The target is the antiterminator LoaP from Eubacteriales.

Target sequence: MSWYAIFVESGYEYEFCQFINKAKTYLLGDTQFNLLVPRRKVYERKHGIWKEVILKMFPGYVLIQTDSIYQFSYGGREGPHFIRFLKNGYDFLEIQPDEIELILLLADRDGLIDISHANLIQDRLVITDGPLVGREHIIKKIDKRKGRVKVEFTINESIRMIDLGINIHT

Starting nanobody, numbered sequentially along the chain: QVQLQESGGGLVQAGGSLRLSCAASGSIDSDDRMGWYRQAPGKEREFVAAITGLGFTRYADSVKGRFTISRDNAKNTVYLQMNSLKPEDTAVYYCAVALGGSWKFKYWGQGTQVTVSS

The two are predicted to dock like this:
């Protein structure tokens, strides 16, 4: 099954998904699909306290897996806050397998990339637990103070530098 | 709950090979992840290798090219083929499982001793 992208008003990604899943029978018939809103857990400082927060990886984007994108498109545009399907000319833009693969390898079943845990040894980050274990080489930048690392993701042939959460144990 | 039982450890000469096995009981899905960690005396536990239910693998730099992880989903069993063993590979090897497609290993076996003599 192939992956595609739908752009909706930012902040309404889950409302869109809930509506489409609920209205499946009336709008989409027997179309088979899965919806995904990739997310990441990071630290943010609020009122002097560091908190875990969950942010979208691609605000406004809903990813869809289906073999029947044209059939899906007839009902999918009826979702609330729908803006457009991502296209290349007249064709729906297929997300390349290698682009989606990194997201799926790091994320859990629900599309969440959790915080990784690490030790810092002689300025080297060694991941001990979490999504980045054994994949230290994909880390482009480390922000020790904020507990964040930057990882490069490509989606829609566009390179995105995305912060992922990291807990550095000292 | 998941229970893990390692086997295949032992004493081997440097340059030799061993194959570890870990059988999991309980509820394991194909999107759950299985892996190996090791702990040498006086050192912290370290990552060795992991495999997804789809067969994607990861390795620590210290074992790349020498160790191979594989998985039999029908048997809920993970294997670690260890070749070109070095004295530095001497450790207790632990099998671990992460559920829900996560990379947070919550379930651990009792460990199996691997000793590599020079």
């Amino acid at each position: 099954m192939s992956w595609y992208a739908i752009f909706v008003e930012s902040g309404y990604e889950y409302e869109f998904c809930q509506f489409i899943n609920k209205a499946k029978t009336y709008l989409l018939g027997d179309t088979q699909f899965n919806l995904l809103v990739p997310r990441r857990k990071v630290y943010e400082r609020k009122h002097g306290i560091w908190k875990e927060v969950i942010l979208k990886m691609f605000p406004g984007y809903v990813l869809i897996q289906t073999d029947s994108i044209y059939q899906f498109s007839y009902g999918g545009r009826e979702g609330p806050h729908f803006i457009r399907f991502l296209k290349n000319g007249y064709d729906f833009l297929e997300i390349q397998p290698d682009e989606i693969e990194l997201i799926l390898l790091l994320a859990d079943r629900d599309g969440l990339i959790d915080i990784s845990h690490a030790n810092l040894i002689q300025d080297r980050l060694v991941i001990t637990d979490g999504p980045l274990v054994g994949r230290e080489h994909i880390i482009k930048k480390i922000d020790k103070r904020k507990g964040r690392v930057k990882v490069e993701f490509t989606i829609n042939e566009s390179i995105r530098m995305i912060d992922l959460g990291i807990n550095i144990h000292t | 709950q998941v229970q893990l039982q390692e086997s295949g450890g032992g004493l081997v000469q440097a340059g030799g090979s061993l194959r570890l096995s870990c059988a999991a009981s309980g509820s394991i899905d194909s999107d759950d992840r299985m892996g190996w960690y090791r702990q040498a005396p006086g050192k912290e536990r370290e990552f060795v290798a992991a495999i997804t239910g789809l067969g994607f693998t990861r390795y620590a730099d210290s074992v790349k090219g020498r160790f191979t992880i594989s998985r039999d989903n029908a048997k809920n069993t993970v294997y670690l083929q260890m070749n070109s063993l070095k004295p530095e590979d001497t450790a207790v090897y632990y099998c671990a499982v992460a559920l829900g497609g996560s990379w947070k290993f919550k379930y651990w076996g009792q460990g199996t001793q691997v000793t590599v003599s020079s």

Every structure, gain, loss and tie described here is computed rather than measured.

The first mutant combines Arg58Leu in the binder's CDR2 loop with Gly100Arg in CDR3. Arg58 hydrogen-bonds to the target backbone at Leu105, Pro131 and Val133 and lies against the like-charged Arg135, while Gly100 shares a backbone hydrogen bond with target Arg109. The pair comes out behind in the prediction, so the starting design remains the baseline. No reliable pose emerges, and this mutant alone cannot show which mutation is responsible.

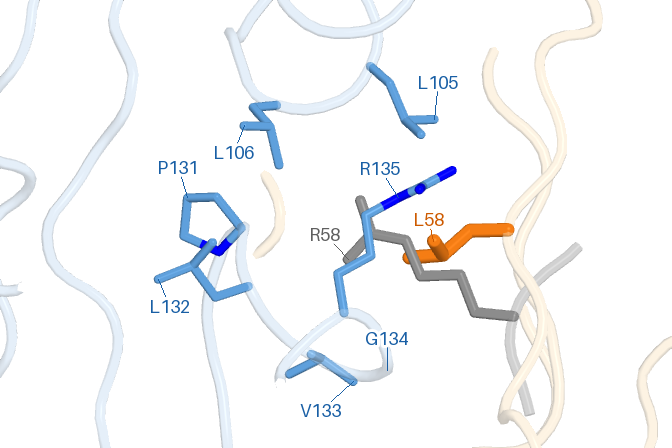
Arg58Leu is shown near target Leu105, Pro131, Val133 and Arg135, with the old side chain gray, the new one orange and target residues blue. These views use one predicted model apiece and draw its polar contacts as dashes; only those that persist from model to model count as bonds in the text.

Ser102Gly removes a CDR3 side chain that only grazes target Asp108. The prediction is about level, and the baseline stays. Glycine keeps the same faint contact, suggesting that the serine hydroxyl contributes little.

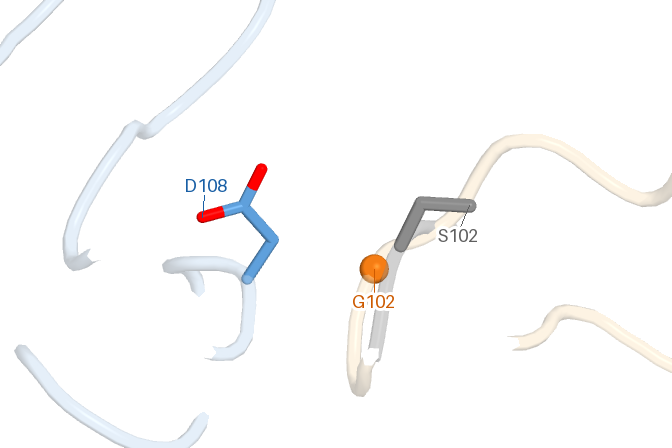
Ser102Gly is shown beside target Asp108.

Gly101Ile adds a branched side chain where CDR3 brushes target Ala107, Asp108 and Arg109. By the model, this mutant is far less likely to bind. Its placement is uncertain, but the loop may need glycine's small size or backbone freedom here.

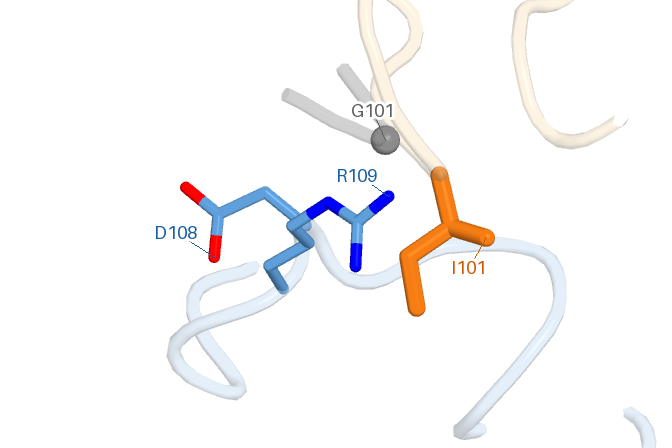
Gly101Ile appears with target Asp108 and Arg109.

Gly100Ile and Phe105Tyr come together in CDR3, where Gly100 bonds to the backbone of target Arg109 and Phe105 lightly touches target Asp129. The mutant falls far behind in the prediction. There is no dependable complex to inspect. Isoleucine, which branches close to the main chain, might disturb the backbone bond, but the tyrosine could also be responsible.

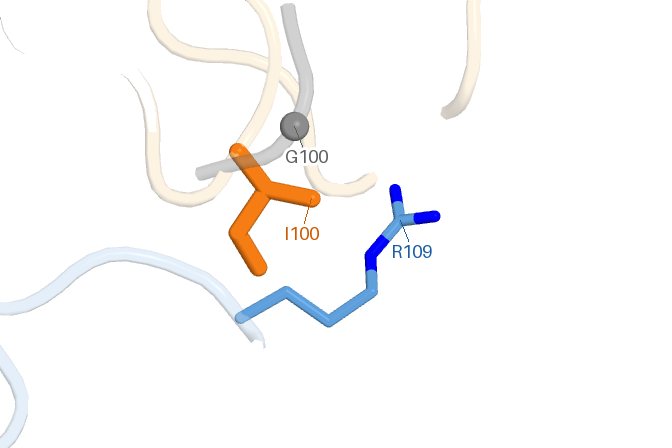
Gly100Ile is overlaid on the baseline pose beside target Arg109.

Asp31Tyr replaces a CDR1 carboxylate that forms a salt bridge with target Arg109. The model rates binding as far less likely and finds no convincing pose. Tyrosine cannot supply the negative charge, so loss of the bridge is a plausible cause.

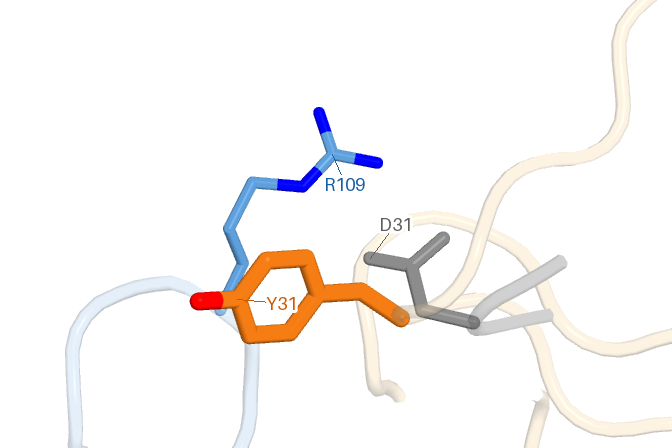
Asp31Tyr is drawn with target Arg109.

In CDR2, Thr52Glu changes a residue in marginal contact with target Leu105. This mutant trails the baseline in the prediction, and its position on the target is unresolved. A longer, charged side chain may be costly to accommodate beside a hydrophobic leucine.

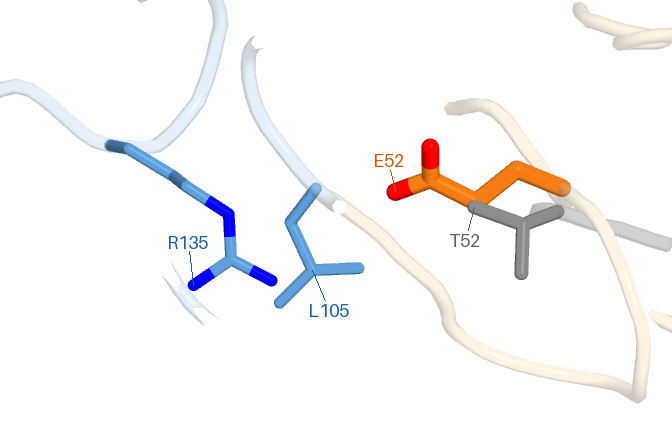
Thr52Glu is shown near target Leu105 and Arg135.

Phe56Tyr and Arg58Ile also alter CDR2. Phe56 rests against target Glu101 and Leu105, and Arg58 still bonds to the target backbone. The prediction is roughly a tie, and neither mutation is kept. Tyr56 retains the Glu101 contact, and Ile58 lies against target Gly134 and Arg135. Binder Trp103 gains contact with target Val133 but loses a backbone bond to Gly130. New packing may offset the lost hydrogen bonds, which suggests that Arg58 is replaceable.

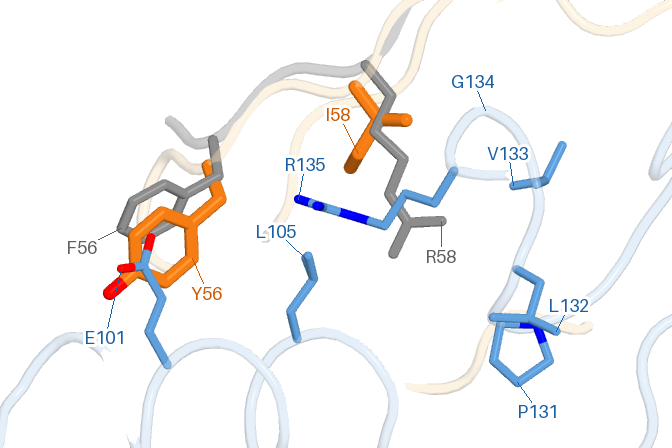
Phe56Tyr and Arg58Ile appear with target Glu101, Leu105, Gly134 and Arg135.

Gly100Arg is next made alone, at the residue whose backbone pairs with target Arg109. It comes out ahead in the prediction and becomes the baseline. Arg100 preserves the backbone bond, lies along Arg109 and forms a salt bridge with target Asp110. The bridge and packing probably outweigh the repulsion between the arginines. The first mutant's setback therefore points to Leu58, either by itself or in that combination.

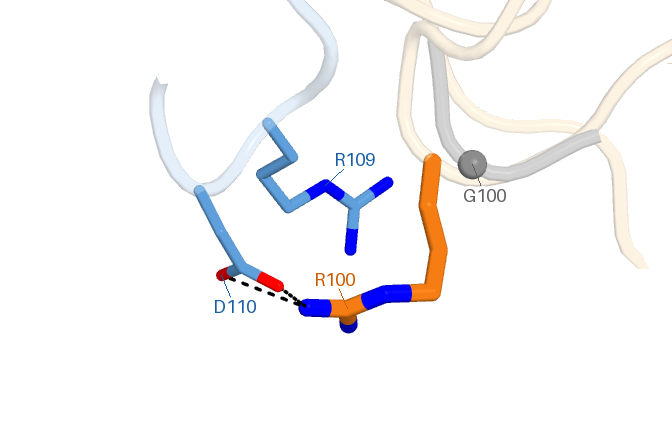
Gly100Arg is shown with target Arg109 and Asp110.

Arg58Thr shortens the CDR2 side chain that reaches the target backbone at Leu105, Pro131 and Val133 while lying beside Arg135. By the model, the mutant is more likely to bind, and it is carried forward. Thr58 keeps the bond to Val133. Binder Thr57 gains a backbone hydrogen bond to target Arg135, and binder Trp103 settles against target Leu105. Against this, binder Phe47 loses contact with target Gly134, and binder Asp61 nears the like-charged target Glu136. The likely benefit is removing a positive charge beside Arg135 while retaining a hydrogen bond.

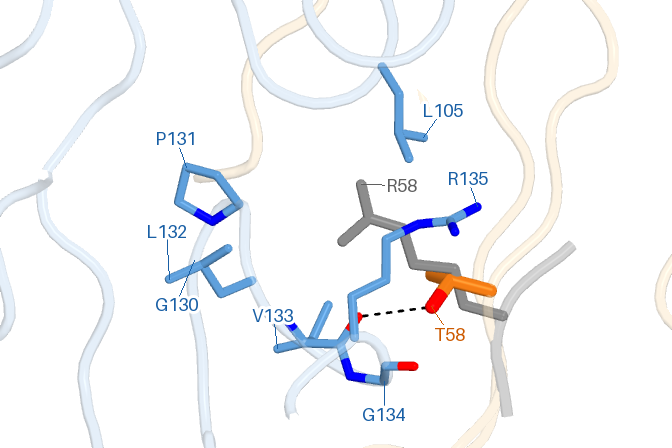
Arg58Thr is drawn with target Leu105 and the stretch from Gly130 to Arg135.

Asp31Asn puts an amide in place of the CDR1 carboxylate paired with target Arg109. The mutant lands far behind in the prediction, without a trustworthy pose. Asparagine is nearly the size of aspartate, so this result implicates charge more clearly than the tyrosine did.

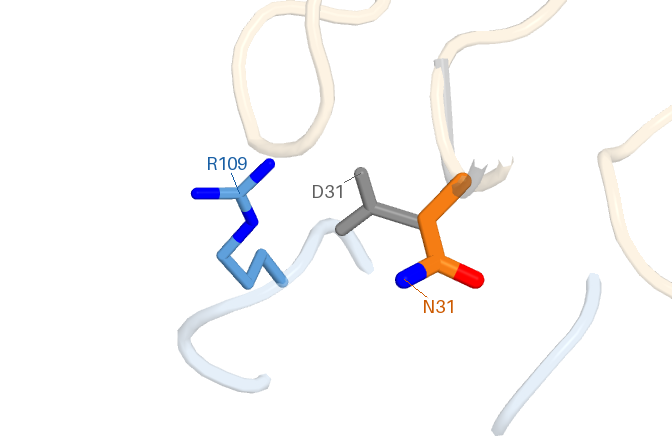
Asp31Asn is superimposed on the baseline pose near target Arg109.

Asp29Phe in CDR1 is paired with Thr58Ser in CDR2. Asp29 also forms a salt bridge with target Arg109, and Thr58 bonds to the backbone of target Val133. The model finds the pair less likely to bind. Phe29 makes no lasting contact, and Ser58 only skims target Leu105, Val133 and Arg135. Binder Arg33 loses its bonds to the target backbone at Leu104 and Ala107, and binder Trp103 loses its packing against target Leu105. Both mutations remove a polar interaction, so either could explain the decline.

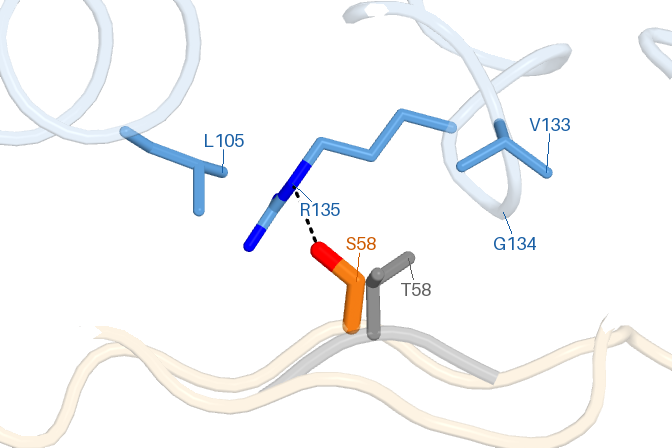
Thr58Ser appears with target Leu105, Val133, Gly134 and Arg135.

Arg33Trp and Phe56Trp introduce large rings into CDR1 and CDR2. In the baseline, Arg33 bonds to the target backbone at Leu104, Leu105 and Ala107, and Phe56 leans on target Glu101 and Leu105. The prediction puts this mutant far behind and gives no secure placement. The rings may crowd the surface around Leu105, though their effects cannot be separated.

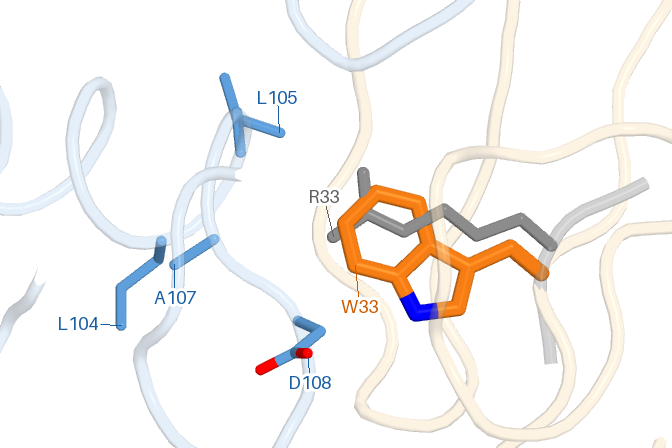
Arg33Trp is shown near target Leu104, Leu105, Ala107 and Asp108.

Arg33His changes the same backbone-binding arginine, together with Leu99Arg at a CDR3 position that has no persistent target contact. The pair comes out ahead in the prediction, and both mutations enter the baseline. His33 only grazes target Leu105, Arg99 finds no steady partner, and binder Trp103 loses its packing against Leu105. These contacts do not explain the gain, and neither mutation can be credited alone.

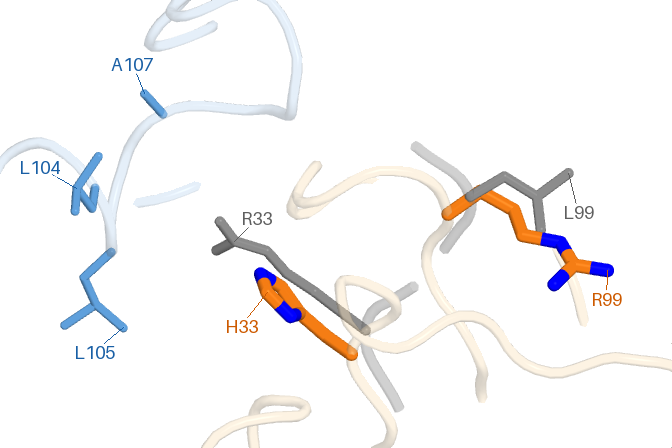
Arg33His and Leu99Arg are drawn with target Leu104, Leu105 and Ala107.

Lys104Tyr replaces a CDR3 lysine that lies against target Asp114 and forms a salt bridge with it. Binding becomes far less likely by the model, and no clear pose is found. A neutral, rigid ring presumably cannot stand in for a flexible chain that carries a positive charge to the aspartate.

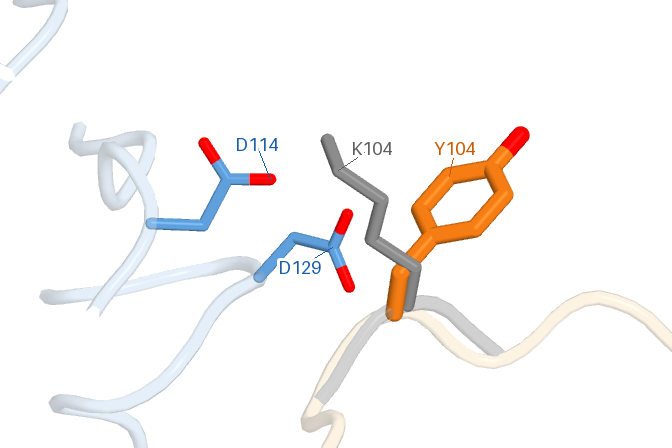
Lys104Tyr is overlaid on the baseline pose with target Asp114 and Asp129.

Phe56Asn puts a small polar residue in CDR2, where the phenylalanine now rests only on target Glu101. The mutant moves ahead in the prediction and becomes the baseline. Asn56 fits against target Leu105 and hydrogen-bonds to target Arg135. Its amide oxygen can accept a conventional hydrogen bond from arginine, as a phenyl ring cannot, which may explain the gain.

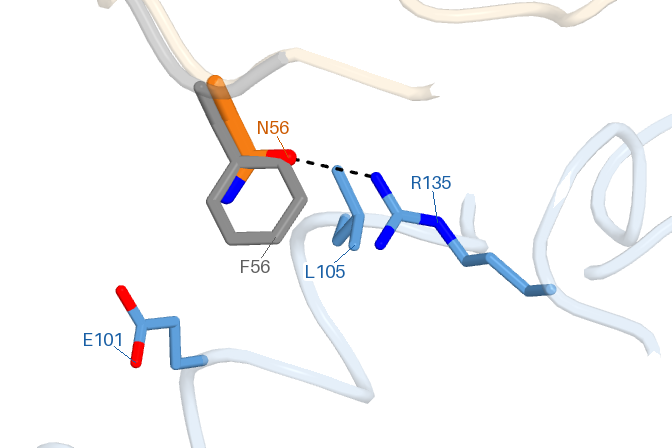
Phe56Asn appears with target Glu101, Leu105 and Arg135.

Trp103Tyr exchanges one aromatic residue for another in CDR3. Trp103 hydrogen-bonds to the backbone of target Leu105 and covers target Gly130, Pro131 and Val133. By the model, the mutant is far less likely to bind, and its pose is uncertain. Tyrosine probably cannot match both the breadth of the indole and the position of its hydrogen-bond donor.

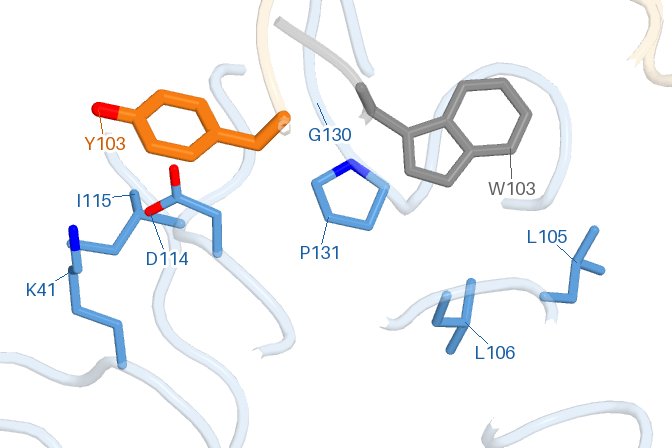
Trp103Tyr is superimposed on the baseline pose near target Leu105, Leu106, Gly130 and Pro131.

Asp31Gly removes a CDR1 side chain that bridges to target Arg109. The mutant comes out far behind in the prediction. Gly31 has no stable target contact, and binder Arg100 loses both its backbone bond to target Arg109 and its salt bridge with target Asp110. Asp31 may thus help hold this target loop where CDR3 can engage it.

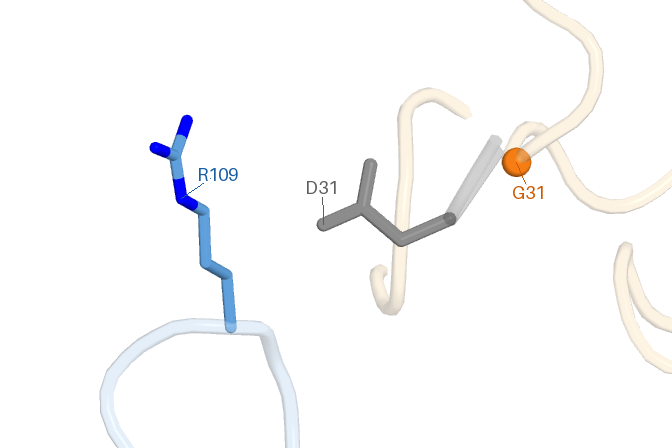
Asp31Gly is shown beside target Arg109.

The best design carries Arg33His, Phe56Asn, Arg58Thr, Leu99Arg and Gly100Arg. It comes out far ahead of the start in the prediction, with a confidently modelled interface.

Final sequence: QVQLQESGGGLVQAGGSLRLSCAASGSIDSDDHMGWYRQAPGKEREFVAAITGLGNTTYADSVKGRFTISRDNAKNTVYLQMNSLKPEDTAVYYCAVARRGSWKFKYWGQGTQVTVSS

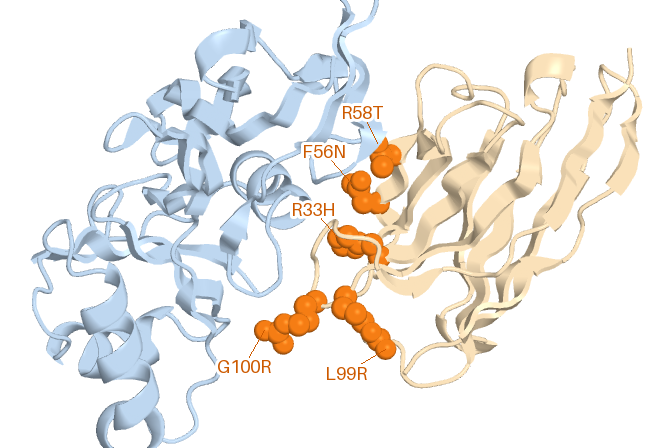
The final complex shows the target in pale blue and the binder in pale orange, with side chains that differ from the start as orange spheres.

The predictions favor a binder that surrounds target Arg109, with aspartates at binder positions 29 and 31 and an arginine at 100 that pairs with its backbone and reaches target Asp110. The case for Asp31 is especially strong, since bulky, similar-sized and minimal neutral replacements all fall far behind. In CDR3, the model also prefers glycine at 101, tryptophan at 103 over the target patch around Pro131, and a positive lysine at 104 opposite target Asp114.

Near target Val133 and Arg135, the predictions favor small polar side chains, namely binder Asn56 and Thr58. Framework residues complete the modelled interface, though none was mutated: Tyr37 bonds to target Asp129, Phe47 rests on target Val133, and Asp61 pairs with target Arg124. The changes to avoid, by the model, are neutralizing binder position 31 or 104, shrinking the ring at 103, adding bulk at 101, placing glutamate at 52, and putting tryptophans at 33 and 56 together.